Target, the ribonuclease P protein component of *Microcystis aeruginosa*: MGLPQIHRLKHRQDFQAVYGTGKRYHGSHLTLISLEDSCPDAPGPSRFGISISKKVSKKAVVRNRLKRQIRAVIRELLPEIAAGWRGIIIIRPGAIECNYEHFLRELKQLLVKANIIHGH
Starting binder, a nanobody: QVQLQESGGGLVQAGGSLRLSCAASGTTISSNIAGWYRQAPGKERELVASIFGGDITNYADSVKGRFTISRDNAKNTVYLQMNSLKPEDTAVYYCAVLEMSRKDYTIARQYWGQGTQVTVSS

Modelled complex:
């Protein structure tokens, strides 16, 4: 299942803003870059993009599979995700060996560190 | 192939000013995300300032109003003007350039300079 359009980063300037101003949180196979939106009165839905370089895999089918897995993880976490954030998930080398449950655990930990998900 | 050469660091008294320069070769400053980061002993590297797009700039809260990032596209150089320096600004300062893919906006490449020391004494 894909990530709903309202939760996707689509525009070049949003990617530039997150890359240029966002805070980085590093895990073993994922990096989260987070940027809080500047409109605190009425925050919109949080939006996410995925970055994966050819260093992870030269095969587009593999990179697309990994992106689909990360989108599915974000979708499962949406009920816990706060509004008003832009995020980019960078898939790091070695992630080919990870399964869905690993990505779910790691991405949730990063989102808690970024204050996008409340820690339990 | 890609080189980022920082210069302009040094020792300065509190309240003073320094101007850092980062000359790039093998990559183009004007079409990418350029920035300055710093790392103090025992601390994580942090973003100080960035410049991208049509000269859109961003600053860490701790340096707003005191530091100015700029670039000279003809010289392929990015600058950091640091005014009203404080001892807490003491760190190694690094220039960085992030190359973004046009197709899907993934980071294609990331380059770092060797770093330049800035020391602010009272």
């Amino acid at each position: 299942m894909g990530l709903p359009q309202i939760h996707r980063l689509k525009h070049r300037q949003d990617f530039q803003a997150v890359y240029g101003t966002g805070k980085r949180y590093h895990g073993s196979h994922l990096t989260l870059i987070s940027l809080e939106d500047s409109c605190p009165d009425a925050p919109g839905p949080s939006r996410f993009g995925i970055s994966i370089s050819k260093k992870v895999s030269k095969k587009a089918v593999v990179r697309n599979r990994l992106k689909r897995q990360i989108r599915a993880v974000i979708r499962e976490l949406l009920p816990e995700i706060a509004a008003g954030w832009r995020g980019i998930i960078i898939i790091r080398p070695g992630a080919i060996e990870c399964n869905y449950e690993h990505f779910l655990r790691e991405l949730k930990q990063l989102l808690v560190k970024a204050n996008i998900i409340h820690g339990h | 192939q890609v080189q980022l050469q920082e210069s302009g660091g040094g020792l300065v008294q509190a309240g003073g000013s320094l101007r850092l320069s980062c000359a790039a070769s093998g990559t183009t400053i004007s079409s990418n995300i350029a920035g300055w980061y710093r790392q103090a002993p025992g601390k994580e590297r942090e973003l100080v300032a960035s410049i991208f797009g049509g000269d859109i700039t961003n600053y860490a809260d701790s340096v707003k109003g005191r530091f100015t990032i700029s670039r000279d596209n003809a010289k392929n150089t990015v600058y950091l003007q640091m005014n009203s320096l404080k001892p807490e600004d003491t760190a190694v300062y690094y220039c960085a350039v992030l190359e973004m893919s046009r197709k899907d906006y993934t980071i294609a490449r990331q380059y770092w300079g060797q770093g330049t020391q800035v020391t602010v004494s009272s």

Ribonuclease P trims the leader from precursor tRNA, and this protein is its smaller, non-RNA part. The site combines helix residues (Arg12, Gln13, Phe15, Gln16, Ala17, Tyr19, Gly20, Thr21, Lys67), strand residues (Arg24, His26, Ile50, Ser51, Ile90) and loop residues (Lys10, His11, Gly22, Ile52, Ser53). It is thus partly greasy, around Phe15 and Tyr19, and partly positive, at Arg12, Arg24 and Lys67. Numbering is sequential along each chain, not an antibody scheme. Every structure and every effect on binding described here is computed, read from a structure prediction model's own scoring of the interface; nothing was measured.

## Mutant 1: Leu98Glu, Met100Phe, Thr106Pro

All three swaps fall in CDR3. In the template, Leu98 only grazes the target's Tyr19 and Arg24, Met100 lies against Arg12, Phe15, Gln16 and Tyr19, and the Thr106 side chain hydrogen-bonds to the backbone of Ile52 and rests on Ser51. Computed binding goes down sharply, and the template stands. The model finds no reliable placement for this mutant, so there are no new contacts to read. Proline cannot make the threonine's side-chain hydrogen bond, which may contribute, but the three swaps cannot be separated.

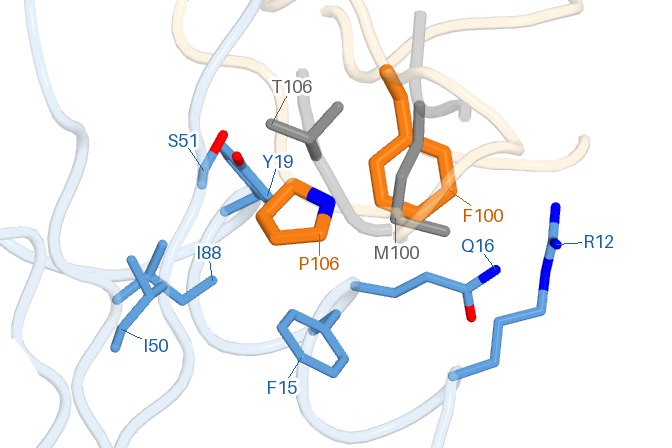
Met100Phe and Thr106Pro near the target's Phe15, Tyr19 and Ser51, with the old side chains gray, the new ones orange and the target blue. These views use one predicted model apiece and draw its polar contacts as dashes; the discussion ignores those that don't recur across predictions.

## Mutant 2: Leu98Phe

Here position 98 changes alone, from a leucine with only light contact to Tyr19 and Arg24. The swap brings a large drop in computed binding, and Leu98 stays. Again the predicted pose is too uncertain to interpret. Phenylalanine is bulkier than leucine, and the likely problem is a lack of room.

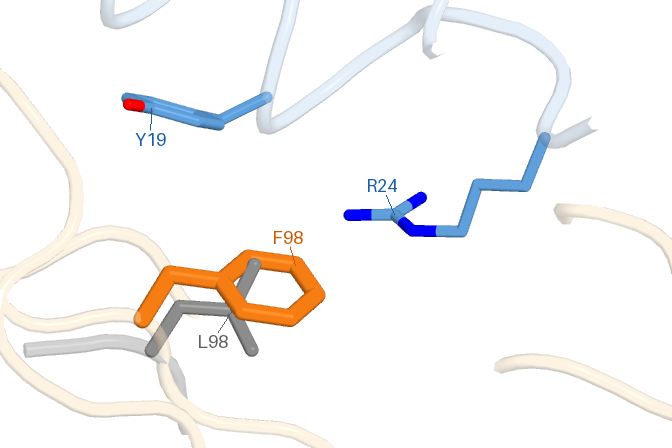
Leu98Phe beside the target's Tyr19 and Arg24.

## Mutant 3: Ser50Gln, Asn58Tyr

Both swaps are in CDR2. The Ser50 side chain hydrogen-bonds to the backbone of Gly20 and sits against that residue; Asn58 leans on Thr21. Predicted binding goes down by a wide margin, so the template is kept. No dependable pose emerges. Both new side chains are larger, and crowding near Gly20 and Thr21 is a plausible cause, though neither swap was tested alone.

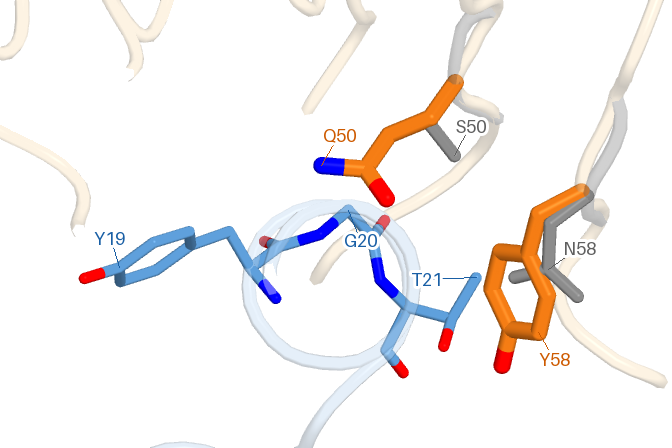
Ser50Gln and Asn58Tyr laid onto the template's pose, near the target's Gly20 and Thr21.

## Mutant 4: Ile107Leu

Ile107, late in CDR3, hydrogen-bonds through its backbone to Tyr19 and Ser51, while its side chain packs against Tyr19. With leucine, computed binding goes up, and Leu107 enters the template. The listed contacts are the same as before, so they do not explain the gain. Leucine has the same size and greasiness in a different shape, which may simply fit better.

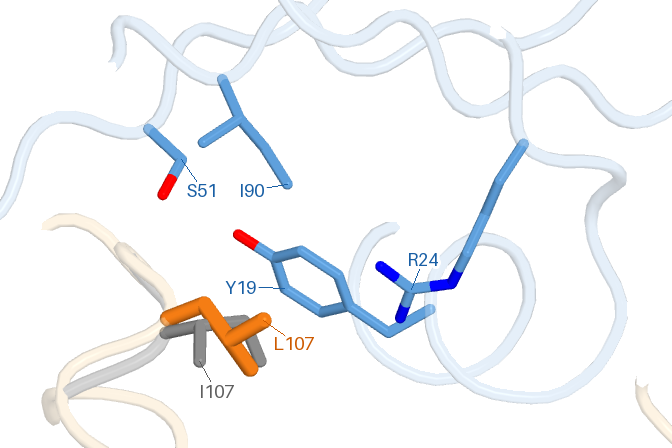
Ile107Leu near the target's Tyr19 and Ser51.

## Mutant 5: Ser50Leu, Leu98Tyr, Thr106Leu

Ser50 holds the Gly20 backbone through its side chain, Leu98 skims Tyr19 and Arg24, and Thr106 bonds to the Ile52 backbone while touching Ile52 and Ser53. Computed binding goes down steeply for the triple swap, which is dropped. The model cannot place the binder with confidence. Leucine at 50 and at 106 cannot form the side-chain hydrogen bonds found there, a possible factor, but no single swap can be blamed.

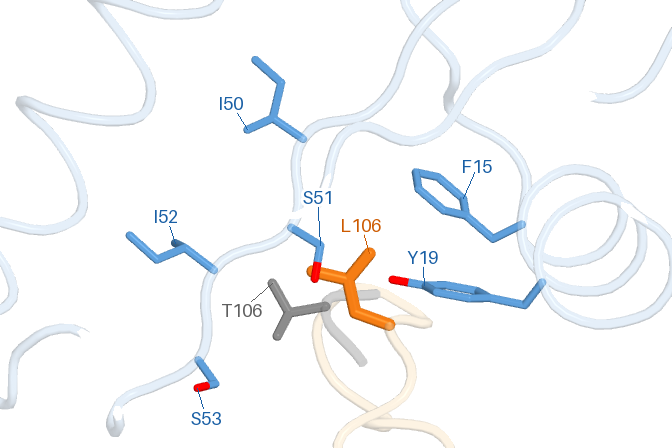
Thr106Leu near the target's Ser51, Ile52 and Ser53.

## Mutant 6: Ile33Pro

Ile33 in CDR1 packs against Gln16 and Tyr19. Its replacement by proline sends predicted binding far down, and Ile33 remains. Pro33 still meets Gln16 but not Tyr19. Met100 also loses Gln16 and Tyr19, and the backbone bond from Tyr105 to Tyr19 disappears; a new hydrogen bond from the binder's Tyr37 to Arg24 does not make up for this. Proline probably offers too little greasy surface here.

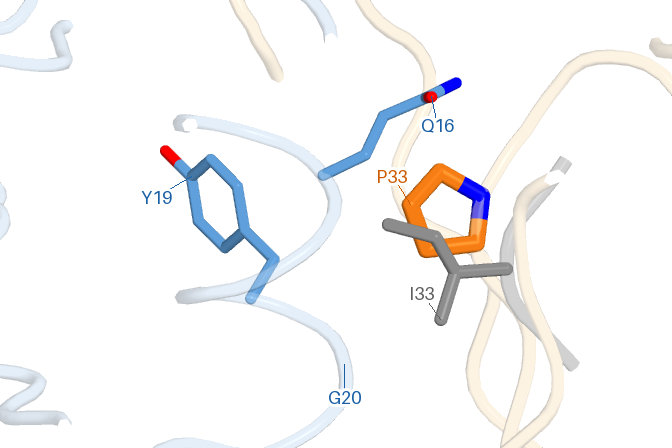
Ile33Pro near the target's Gln16 and Tyr19.

## Mutant 7: Leu98Arg

Position 98 is changed alone once more, this time to a long, positive side chain in place of the lightly touching leucine. Computed binding goes down, clearly but less drastically than with Phe98, and the swap is not kept. Arg98 packs against Tyr19 but lies close to the target's Arg24, and like charges repel. Backbone bonds from Tyr105 and Leu107 to Tyr19 are lost, as is Thr106's bond to Ile52.

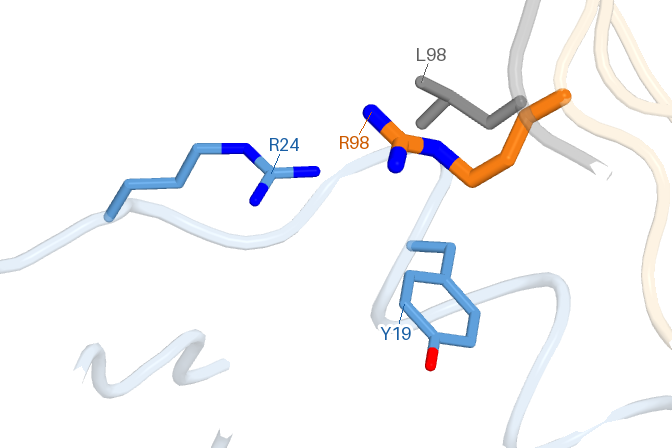
Leu98Arg beside the target's Tyr19 and Arg24.

## Mutant 8: Phe52Leu

Phe52 in CDR2 covers Gln16, Ala17, Gly20 and Thr21. With leucine there, computed binding stays level, and the template keeps Phe52. The smaller side chain reaches only Gln16, while Thr106 gains a hydrogen bond to Ser51. That gain may offset the lost packing.

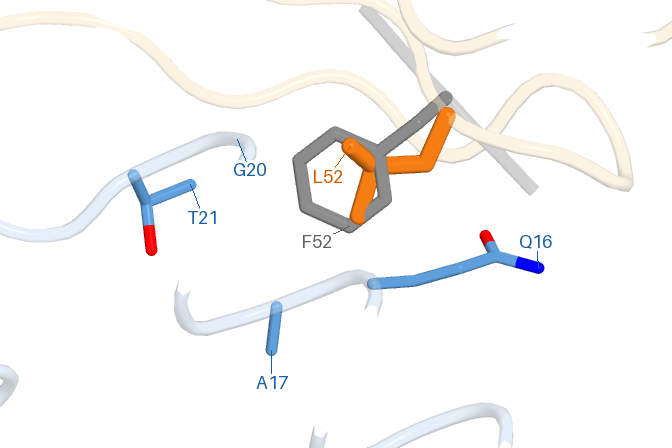
Phe52Leu near the target's Gln16, Ala17, Gly20 and Thr21.

## Mutant 9: Phe52Met, Arg102Lys, Tyr105Trp

Phe52 packs as before; Arg102, in CDR3, has no steady partner on the target; Tyr105 lies on Arg12 and Phe15 and bonds to Tyr19 through its backbone. Together the swaps take predicted binding down, and none is retained. Met52 keeps only Gln16. Trp105 spreads across Lys10, His11, Arg12 and Phe15, yet Ile33 and Met100 come away from Tyr19, and Asp104 loses its salt bridge with Lys67. The wider aromatic contact apparently does not repay those losses, though the swaps' shares are unknown.

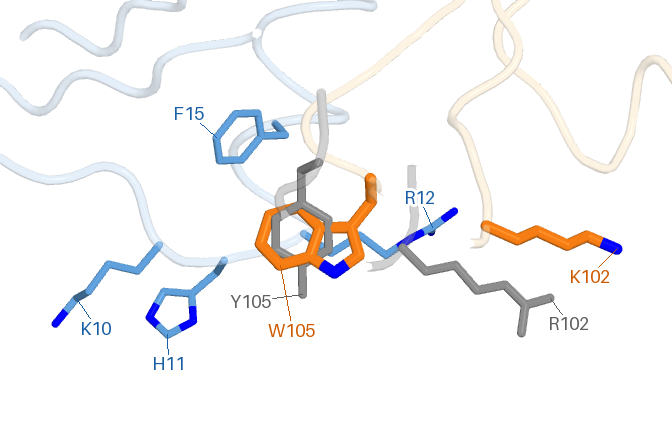
Arg102Lys and Tyr105Trp, with the target's Lys10, His11, Arg12 and Phe15.

## Mutant 10: Gly53Asn

Gly53, next along CDR2, barely reaches Gln16. Asparagine leaves computed binding essentially unchanged, and glycine stays in the template. Asn53 does pack on Gln16, and Thr106 gains a hydrogen bond to Ser51, but Phe52 loses Ala17. The extra contact seems to be cancelled by the loss beside it.

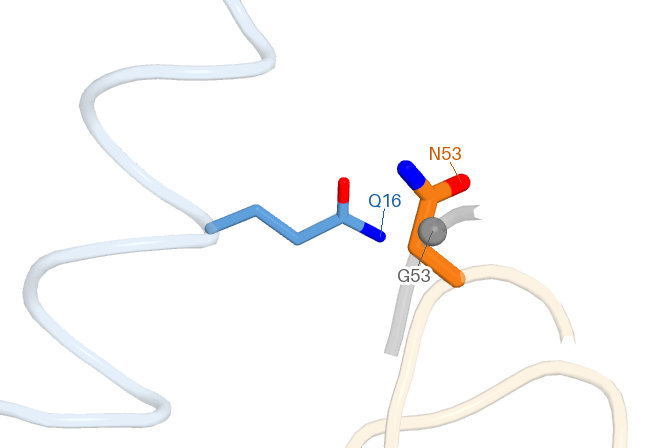
Gly53Asn beside the target's Gln16.

## Mutant 11: Ile33Val, Asn58Tyr, Tyr105Gly

Ile33 packs on Gln16 and Tyr19, Asn58 on Thr21, and Tyr105 on Arg12 and Phe15, with its backbone bond to Tyr19. Computed binding goes down heavily, and the template is unchanged. Val33 keeps Gln16 alone, Tyr58 still meets Thr21, and Gly105 scarcely brushes Phe15. Glycine has no side chain with which to cover Arg12 and Phe15, a likely part of the loss, but the swaps were made together.

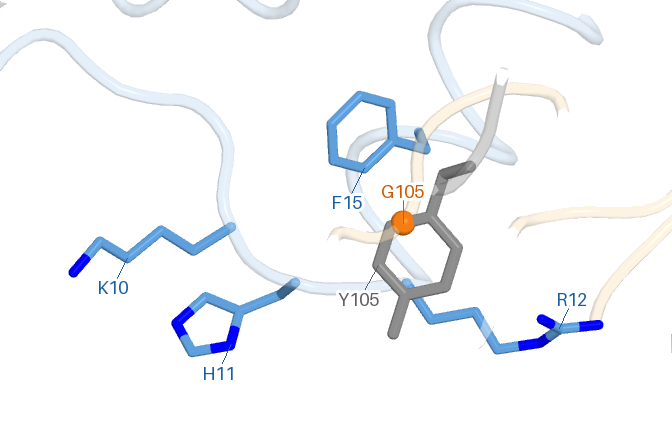
Tyr105Gly near the target's Arg12 and Phe15.

## Mutant 12: Thr106Ile

The Thr106 side chain bonds to the Ile52 backbone and touches Ile52 and Ser53. Tested alone, isoleucine leaves predicted binding about where it was, and threonine is kept. Ile106 gives up that hydrogen bond and packs on Ser51 instead; Tyr105 adds His11, while the salt bridge between Asp104 and Lys67 is lost. Greasy contact may compensate, though the contacts do not settle the matter.

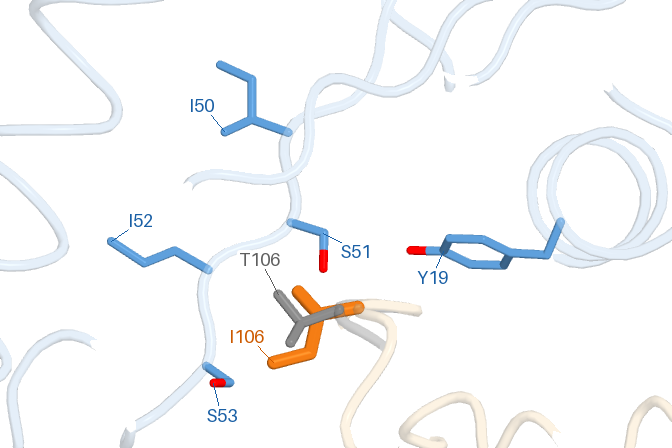
Thr106Ile near the target's Ser51, Ile52 and Ser53.

## Mutant 13: Phe52Tyr, Gln110Glu

Phe52 covers Gln16, Ala17, Gly20 and Thr21, and Gln110, near the end of CDR3, hardly touches Arg24. Computed binding goes up for the pair, and both swaps join the template. Tyr52 keeps Gln16 and Ala17 only, whereas Glu110 forms a salt bridge with Arg24. Opposite charges make that the likelier source of the gain, though neither swap is isolated.

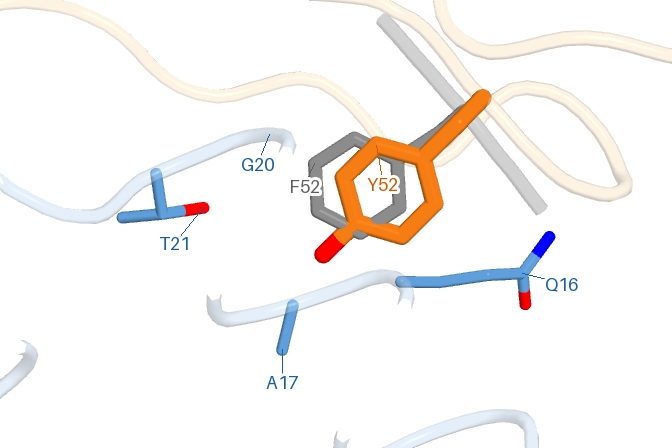
Phe52Tyr near the target's Gln16, Ala17, Gly20 and Thr21.

## Mutant 14: Ile33Thr, Met100Gln

Ile33 packs on Gln16 and Tyr19, and Met100 on Arg12, Phe15, Gln16 and Tyr19. The two polar swaps bring computed binding far down and are discarded. Thr33 keeps only Tyr19, and Gln100 only Arg12 and Phe15. The whole pose shifts, and the backbone bonds from Tyr105 and Leu107 to Tyr19 break. Polar side chains probably suit this greasy patch poorly.

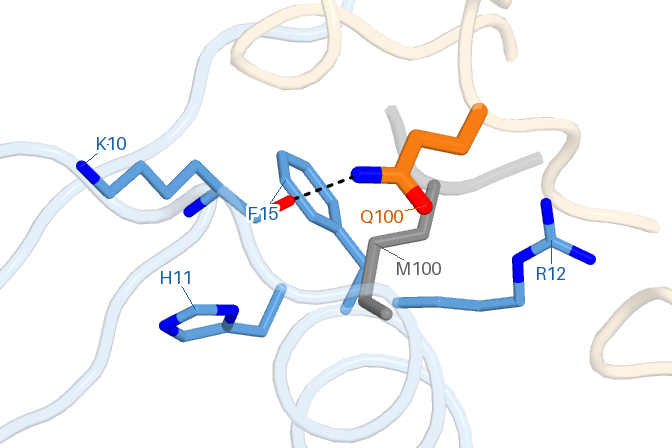
Met100Gln near the target's Arg12 and Phe15, with the old binder laid onto the new pose.

## Mutant 15: Ser50Gly, Tyr52Phe, Asn58Gly

Ser50 bonds to the Gly20 backbone, Tyr52 packs on Gln16 and Ala17, and Asn58 rests on Thr21. Computed binding goes up, and all three swaps are carried forward. Phe52, the starting residue restored, keeps the same two contacts, while Gly50 and Gly58 barely touch the target. Contacts are lost, so they do not explain the gain; relief of crowding is one possibility.

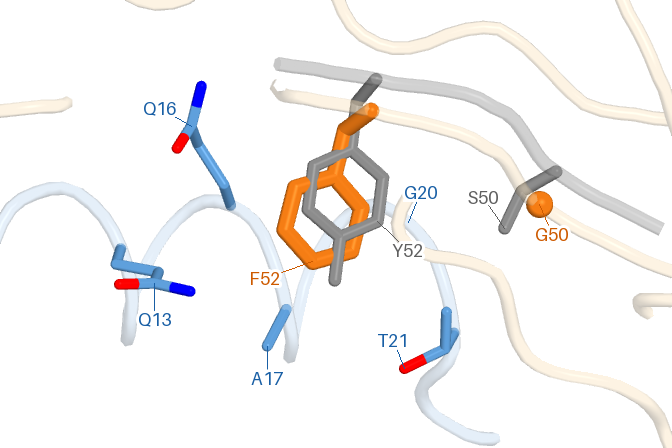
Ser50Gly and Tyr52Phe near the target's Gln16, Ala17, Gly20 and Thr21.

## The best design

This last mutant is the overall best, with computed binding far above the start. It differs from the starting binder by Ser50Gly, Asn58Gly, Ile107Leu and Gln110Glu.

Best design: QVQLQESGGGLVQAGGSLRLSCAASGTTISSNIAGWYRQAPGKERELVAGIFGGDITGYADSVKGRFTISRDNAKNTVYLQMNSLKPEDTAVYYCAVLEMSRKDYTLAREYWGQGTQVTVSS

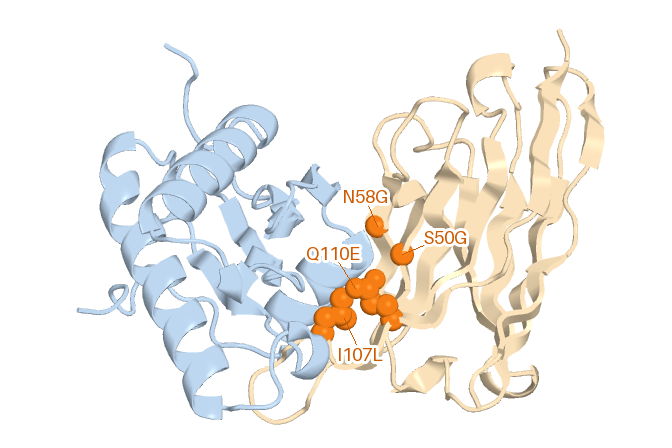
The whole complex, with the target pale blue, the binder pale orange and the side chains that differ from the start shown as orange spheres.

## What this target wants from a binder

The predictions favor a greasy core around Tyr19, Phe15 and Gln16. Ile33 and Met100 supply it: proline at 33 fails alone, and every other swap at either position sits in a mutant that falls, though always in company. Tyr105 should probably stay a large aromatic that covers Arg12 and Phe15. Leucine is favored at 107, and at 98, where phenylalanine and arginine each lose alone.

Acidic side chains suit the positive rim. Glu110 pairs with Arg24 and Asp104 with Lys67, although the Thr106Ile mutant holds level without the second pair. Positive charge near Arg24 is best avoided.

CDR2 seems to want little bulk at 50 and 58, where glycines appear in a gain and larger residues in losses, always alongside other swaps. Position 52 is more forgiving: leucine matches phenylalanine. Position 106 accepts threonine or isoleucine, while proline and leucine there appear only in failing combinations.